# Nanobody recognition of a bacterial ABM domain

The starting design is a 118-residue nanobody whose three binding loops, CDR1 to CDR3, rest against the helices and an exposed strand of a bacterial ABM domain-containing protein. All structures and binding effects described here are computed rather than measured, and may be mistaken.

Target sequence: MSIWVILKSQVKSEKYDDLMGFLEKNLPRVRSFPGCFGVSVQRSSDDRTMLFQERWLSRSHHESYLESISQNGVMEALAGFLEKPPEILYLEDVDI

Starting nanobody: QVQLQESGGGLVQAGGSLRLSCAASGSTFFIPAMGWYRQAPGKEREFVAAITFFGSTKYADSVKGRFTISRDNAKNTVYLQMNSLKPEDTAVYYCAVALSLRSEPGYWGQGTQVTVSS

Predicted structure:
Amino acid sequence: MSIWVILKSQVKSEKYDDLMGFLEKNLPRVRSFPGCFGVSVQRSSDDRTMLFQERWLSRSHHESYLESISQNGVMEALAGFLEKPPEILYLEDVDI
Amino acid sequence: QVQLQESGGGLVQAGGSLRLSCAASGSTFFIPAMGWYRQAPGKEREFVAAITFFGSTKYADSVKGRFTISRDNAKNTVYLQMNSLKPEDTAVYYCAVALSLRSEPGYWGQGTQVTVSS
């Protein structure tokens, strides 16, 4: 059963526009990665919190994506925009 | 948020061994890199060792061959096996979390004291 992956990020002061440019370049690669069903992005009104809501075939598929970006420098580049590592949650739908 | 809890510190004679543990808890299931820093009295905090979720490691030159870092991803726990301890290894050891081996830590533990007597 496919899952939700929620990433909650704190964006460094004055880095929001640079992060948006980075994301415009890199989100298509996430959306085309094996097992990714979609990515939507939300921000807080002060631009300091950015939320990524993603749908993945499985946790293993998302972890494979994370491994890919840890090896190709994307994860290191992303760190430059963030105060801290994102919180990452793996969630299942609740039938109610 | 990530909370870090260190354990395993203590007093040991030179040449001895200790194993430090650090468990991460909180709302996150993925912790990209975990590691250890140390701070001796009157000195700046310095890097000791780190390990990624995927098993890549980095060590300070001063501990290579004596210290081994490992992690249990199911428990979000990092371990530091410290062998052949020297008095200069005496410090408060801090667990830390970062996005990569080369990134500045974003989360810190409260520290555990390691004292190596001669």

Numbering is sequential along each chain and follows no antibody scheme. CDR1 lies along the target's strand from Glu87 to Tyr90, with the binder's Phe30 against target Leu66 and Ile88. In CDR2, Phe53 and Phe54 lean on the target helix bearing Glu63, Leu66 and Glu67. In CDR3, Leu99 touches target Met75, Ala79 and Pro85, Ser100 hydrogen-bonds to target Glu76, and Tyr107 covers target Lys84 and Pro85. Each round mutates the best design so far, called the baseline.

## Round 1: S27E, T28D and L99I

With S27E, T28D and L99I, the binder is predicted to bind much more readily. CDR1 shifts along the strand. Residues 27 and 28 leave target Glu87 and Ile88, and their backbones bond instead to target Arg59 and Tyr90, respectively. Phe30 takes over from Phe29 the backbone pairing with target Ile88, and adds packing against Glu63 and Tyr90. In CDR3, Ile99 keeps leucine's partners and also reaches target Pro86.

Better strand pairing and a deeper seat for Phe30 may explain the gain, though no mutation is isolated. All three enter the baseline.

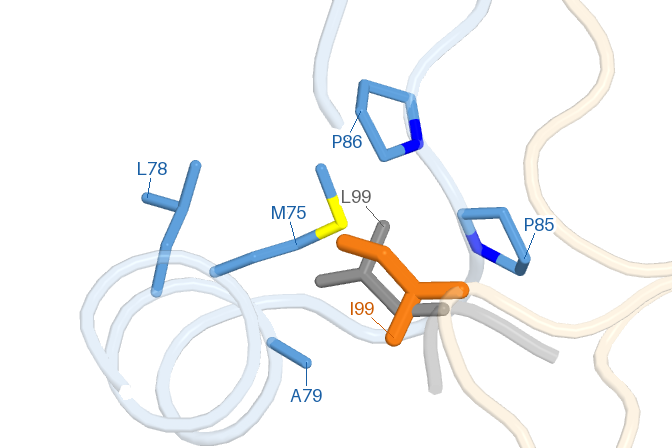
L99I beside target Met75, Leu78, Ala79, Pro85 and Pro86, with the old side chain gray, the new one orange and target residues blue. The close-ups each come from a single predicted structure, whose polar contacts are dashed; the text counts only contacts that most of the models share.

## Round 2: P32F, R102E and S103R

Following P32F, R102E and S103R, the complex shows improved predicted binding. Pro32 of CDR1 has no stable partner, whereas Phe32 meets the target's nonpolar Met75, Pro86 and Ile88. In CDR3, Ser103 only grazes target Glu76 and Ala79, while Arg103 lies against both and forms a salt bridge with Glu76, despite the like charge of nearby target Lys12. Glu102 makes no lasting contact, and Arg102 has little to lose.

The added hydrophobic contact and the ion pair are both plausible contributors. The whole set is carried forward.

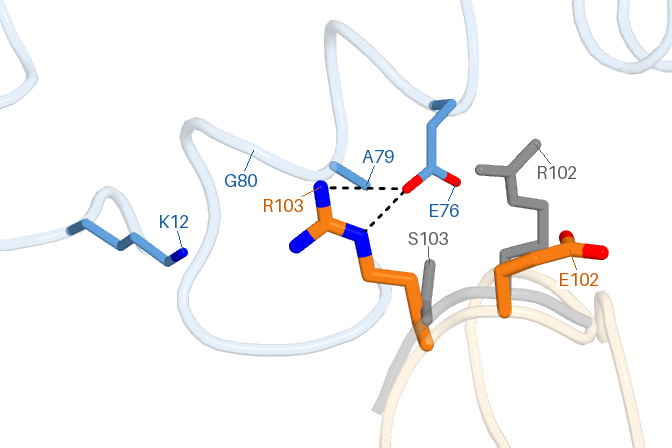
S103R and R102E with target Lys12, Glu76, Ala79 and Gly80.

## Round 3: Y107F

Our model estimates that Y107F diminishes binding. The CDR3 ring still covers target Lys84 and Pro85, but the hydrogen bond that Tyr107 makes to the Pro85 backbone in the baseline disappears. Since phenylalanine lacks only the hydroxyl, that bond is the likely reason. Tyr107 stays.

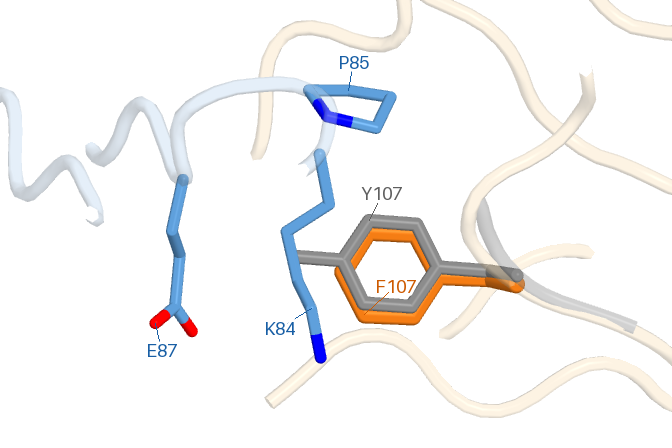
Y107F with target Lys84, Pro85 and Glu87.

## Round 4: G106Y

Carrying G106Y, the binder is expected to bind far less readily. Gly106 in CDR3 only brushes target Lys84 and Pro85, and the variant cannot be placed reliably on the target. Glycine may allow a close approach or a backbone shape that tyrosine prevents. The baseline is unchanged.

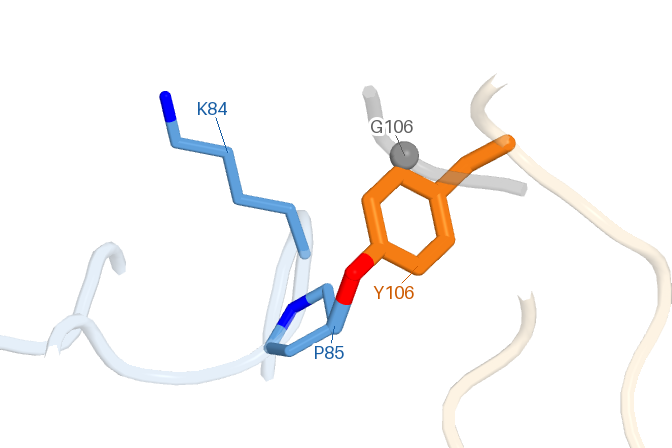
G106Y beside target Lys84 and Pro85.

## Round 5: F29L, F30L and I99V

After F29L, F30L and I99V, computed binding is severely impaired. Each mutation shrinks a hydrophobic side chain: Phe29 on target Leu89, Phe30 among target Glu63, Leu66, Ile88 and Tyr90, and Ile99 on target Met75, Ala79 and Pro85. No dependable binding arrangement emerges. Reduced packing is a reasonable guess, but the loss cannot be assigned to one position. None is kept.

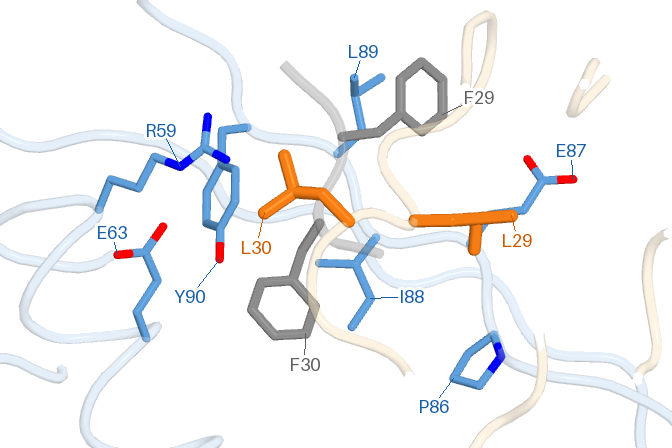
F30L and F29L, laid onto the baseline's pose, near target Arg59, Glu63 and the stretch from Pro86 to Tyr90.

## Round 6: G106P

The model estimates that G106P sharply reduces binding. Again the complex has no well-defined arrangement. Proline is much smaller than tyrosine but restricts the backbone, so the two results suggest that CDR3 needs glycine's flexibility or its lack of a side chain beside target Lys84 and Pro85. Gly106 remains.

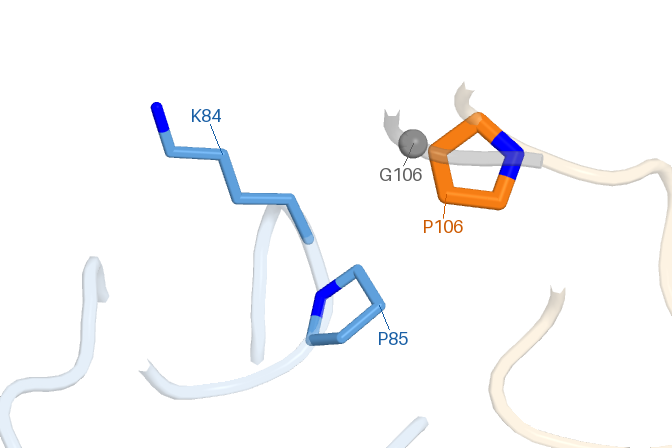
G106P beside target Lys84 and Pro85.

## Round 7: F29M, F54L and A98L

With F29M, F54L and A98L, the binder is predicted to engage the target much less readily. The mutations remove aromatic rings from contact with target Leu89 (Phe29) and Leu66 and Glu67 (Phe54), and add bulk where Ala98 just reaches target Pro85. The variant's position is too uncertain to distinguish lost packing from crowding. The baseline stands.

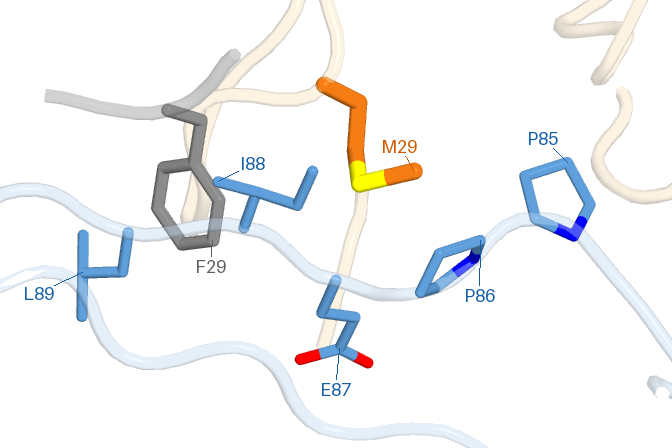
F29M, laid onto the baseline's pose, near target residues Pro85 to Leu89.

## Round 8: F30G, R103K and Y107H

Following F30G, R103K and Y107H, the modelled complex shows greatly impaired binding. No trustworthy pose is found. Glycine removes the ring set between the target's helix and strand, lysine shortens the residue paired with target Glu76, and histidine lacks the hydroxyl that reaches target Pro85. Any of these could contribute, and the set is dropped.

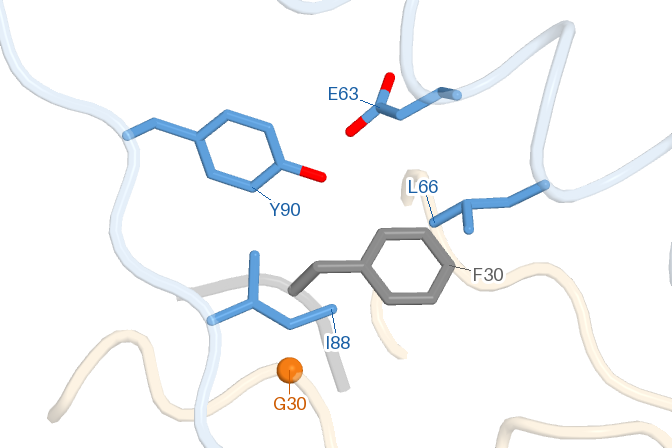
F30G with target Glu63, Leu66, Ile88 and Tyr90.

## Round 9: F32Y

Our model estimates that F32Y greatly weakens binding. Tyr32 keeps target Met75 but leaves Pro86 and Ile88 for Ser70. The binder's Ile99 also loses target Met75, and a few new contacts elsewhere evidently do not compensate.

Burying a hydroxyl is costly without a suitable partner, which may explain why the ring moves away from its nonpolar neighbors. Phe32 is retained.

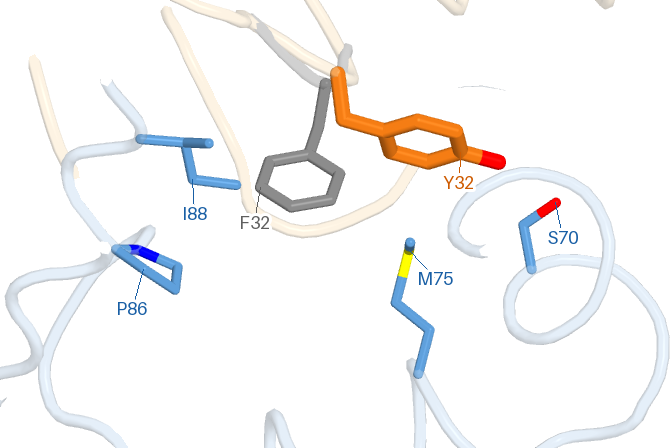
F32Y among target Ser70, Met75, Pro86 and Ile88.

## Round 10: D28A, F29L and F54S

Given D28A, F29L and F54S, the binder is expected to bind much less readily. Ala28 touches target Ile88 and Tyr90 but loses the backbone pairing with Tyr90, and Leu29 has no consistent partner. Ser54 gives up target Leu66 and Glu67 and merely grazes Gln71. The binder's Phe30 also loses both its packing and its backbone bond with target Ile88.

CDR1 appears to slip out of register as CDR2 loses its hold on the helix. These mutations are discarded.

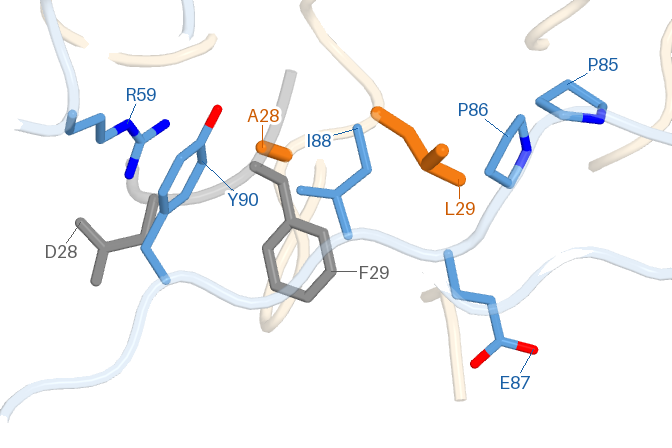
D28A and F29L, with the old binder laid onto the new pose, near target Arg59, Pro85 to Ile88, and Tyr90.

## Round 11: D28N, F54S and R103K

After D28N, F54S and R103K, predicted binding is heavily impaired. Asn28 trades the backbone pairing with target Tyr90 for a hydrogen bond to Glu87 and contact with Leu89. Binder residues 27 and 29 release target Arg59, and Gln1 releases Glu87. Ser54 again leaves target Leu66 and Glu67 for Gln71, while Lys103 keeps target Ala79 but forms no salt bridge with Glu76.

Preserving a charge therefore need not preserve an ion pair. With all three loops disturbed, the cause is unresolved, and the baseline is kept.

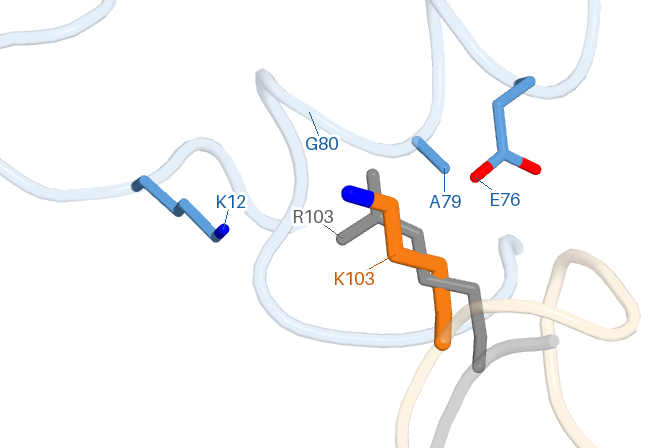
R103K with target Lys12, Glu76, Ala79 and Gly80.

## Round 12: D28N, F30K and F32S

The model estimates that D28N, F30K and F32S together cut binding sharply. It finds no convincing placement for the binder. Besides altering the residue paired with target Tyr90, the set replaces both CDR1 rings that touch target Ile88 with charged or polar groups, probably a poor match for that hydrophobic surface. None is adopted.

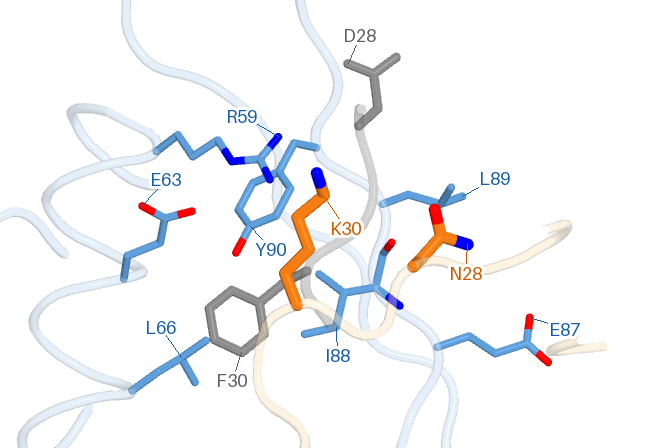
F30K and D28N with target Arg59, Glu63, Leu66 and residues Glu87 to Tyr90.

## Round 13: F29T

With F29T, the binder is predicted to bind more readily. Thr29 keeps the backbone hydrogen bond to target Arg59 and gives up the ring's contact with Leu89. Elsewhere, the binder's Phe54 regains target Glu63 and its Ile99 regains target Pro86.

The local contacts do not explain the gain. Threonine is beta-branched and suits extended backbones, so it may help CDR1 settle along the strand. F29T joins the baseline.

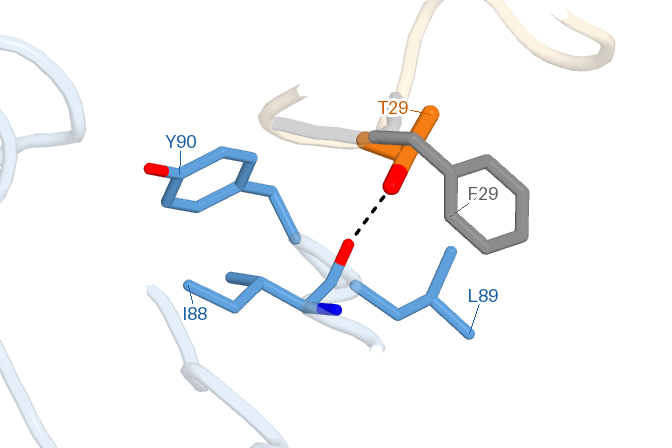
F29T beside target Ile88, Leu89 and Tyr90.

## Round 14: F30Y, F53I and R103H

Following F30Y, F53I and R103H, the complex shows a large fall in computed binding. Its geometry is left uncertain. Tyr30 brings a hydroxyl to the site by target Leu66 and Ile88, Ile53 removes a ring from target Glu63, and the shorter, mostly neutral His103 is unlikely to sustain the salt bridge with target Glu76. Their effects cannot be separated, and the baseline holds.

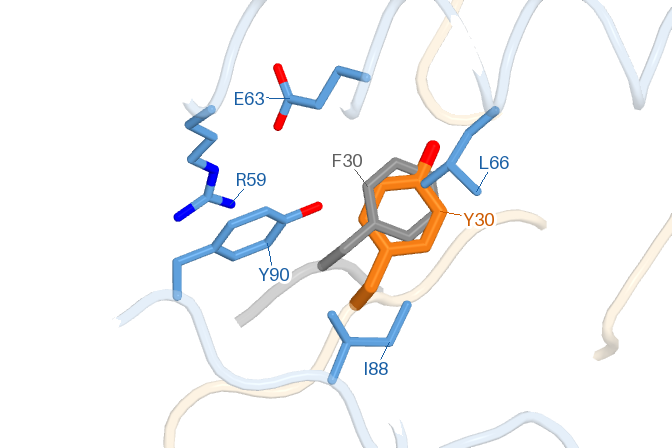
F30Y with target Arg59, Glu63, Leu66, Ile88 and Tyr90.

## Round 15: T29A, I99W and Y107F

Our model estimates that T29A, I99W and Y107F strongly diminish binding. Ala29 loses the bond to target Arg59, and Phe107 again loses the bond to target Pro85. Trp99 keeps isoleucine's partners and adds target Leu78, but the binder's Phe32 shifts from target Pro86 and Ile88 toward Ser70.

The bulky indole may displace Phe32, since both use the same patch, although only Y107F is known to carry a predicted cost by itself. The set is not kept.

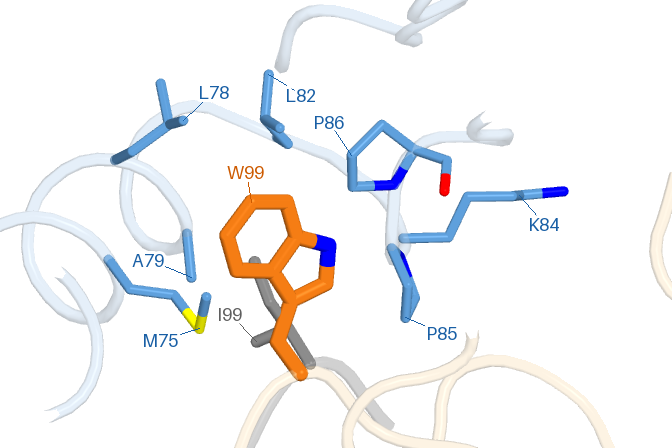
I99W among target Met75, Leu78, Ala79, Leu82, Lys84, Pro85 and Pro86.

## Round 16: D28Y

Carrying D28Y, the binder is expected to bind far less readily. Tyr28 preserves the backbone pairing with target Tyr90 and adds contact with Leu89. Farther away, however, Phe32 leaves target Pro86 and Ile88 for Ser70, and Ile99 loses target Met75.

The new ring may tilt the binder off its hydrophobic center. The lost negative charge could also matter, with target Arg59 nearby. Asp28 stays.

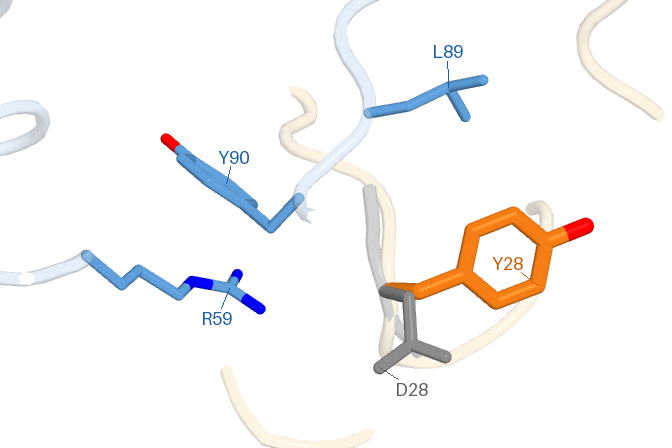
D28Y with target Arg59, Leu89 and Tyr90.

## Round 17: F30I, I99V and R103S

After F30I, I99V and R103S, modelled binding is much impaired. Ile30 holds none of phenylalanine's contacts, Val99 falls short of target Pro86, and Ser103 loses the salt bridge with target Glu76. The binder's Asp28 unpairs from target Tyr90, and its Glu27 comes up against the like charge of target Glu87. The smaller side chains seem to loosen both loops, and the baseline is retained.

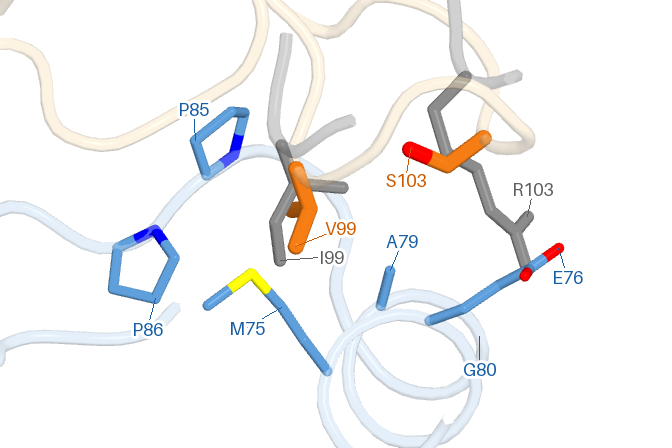
I99V and R103S with target Met75, Glu76, Ala79, Gly80, Pro85 and Pro86.

## Round 18: T29K, F30V and G106F

The model estimates that T29K, F30V and G106F reduce binding steeply. No reliable pose remains. Lys29 adds positive charge where the backbone meets target Arg59, Val30 removes the ring from target Leu66 and Ile88, and Phe106 replaces the glycine that proved sensitive in earlier rounds. Each is a possible cause, and none is carried forward.

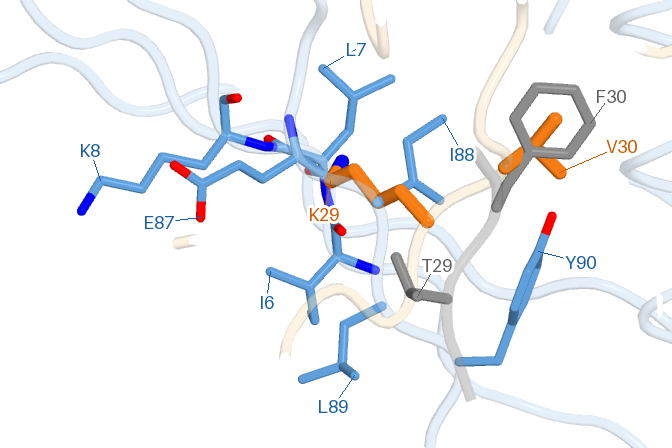
F30V and T29K, laid onto the baseline's pose, near target Ile6 to Lys8 and Glu87 to Tyr90.

## The resulting design

The best design is that of round 13, combining S27E, T28D, F29T, P32F, L99I, R102E and S103R. It is predicted to bind far better than the starting nanobody, with a confidently modelled interface.

Final nanobody: QVQLQESGGGLVQAGGSLRLSCAASGEDTFIFAMGWYRQAPGKEREFVAAITFFGSTKYADSVKGRFTISRDNAKNTVYLQMNSLKPEDTAVYYCAVAISLEREPGYWGQGTQVTVSS

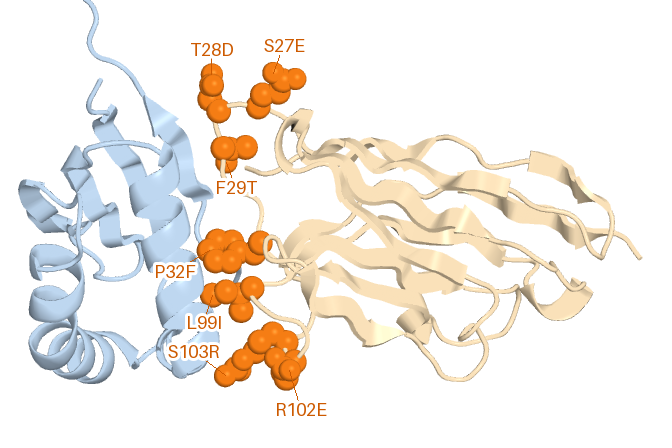
The whole final complex, with the target pale blue, the binder pale orange and side chains that differ from the start as orange spheres.

## What this target wants from a binder

The predictions favor a CDR1 that pairs with the target's exposed strand, residue 28 with Tyr90 and residue 30 with Ile88, while the backbones of residues 27 and 29 bond to target Arg59. Aspartate is preferred to tyrosine at 28, and threonine to phenylalanine at 29.

They also favor closely fitted hydrophobic side chains: Phe30 on target Leu66, Ile88 and Tyr90, Phe32 on target Met75, Pro86 and Ile88, and Ile99 beside it, reaching target Ala79 and Pro85. Phe53 and Phe54 cover the helix around target Glu63. In CDR3, Arg103 pairs with target Glu76, and the Tyr107 hydroxyl bonds to the backbone of target Pro85. The evidence for positions 30, 53, 54, 99 and 103 comes only from combined mutations.

The clearest changes to avoid are a hydroxyl on the ring at 32, loss of the hydroxyl at 107, tyrosine at 28 and replacement of Gly106. In these predictions, a new local contact is a poor trade when the strand pairing or the hydrophobic center is disturbed along with it.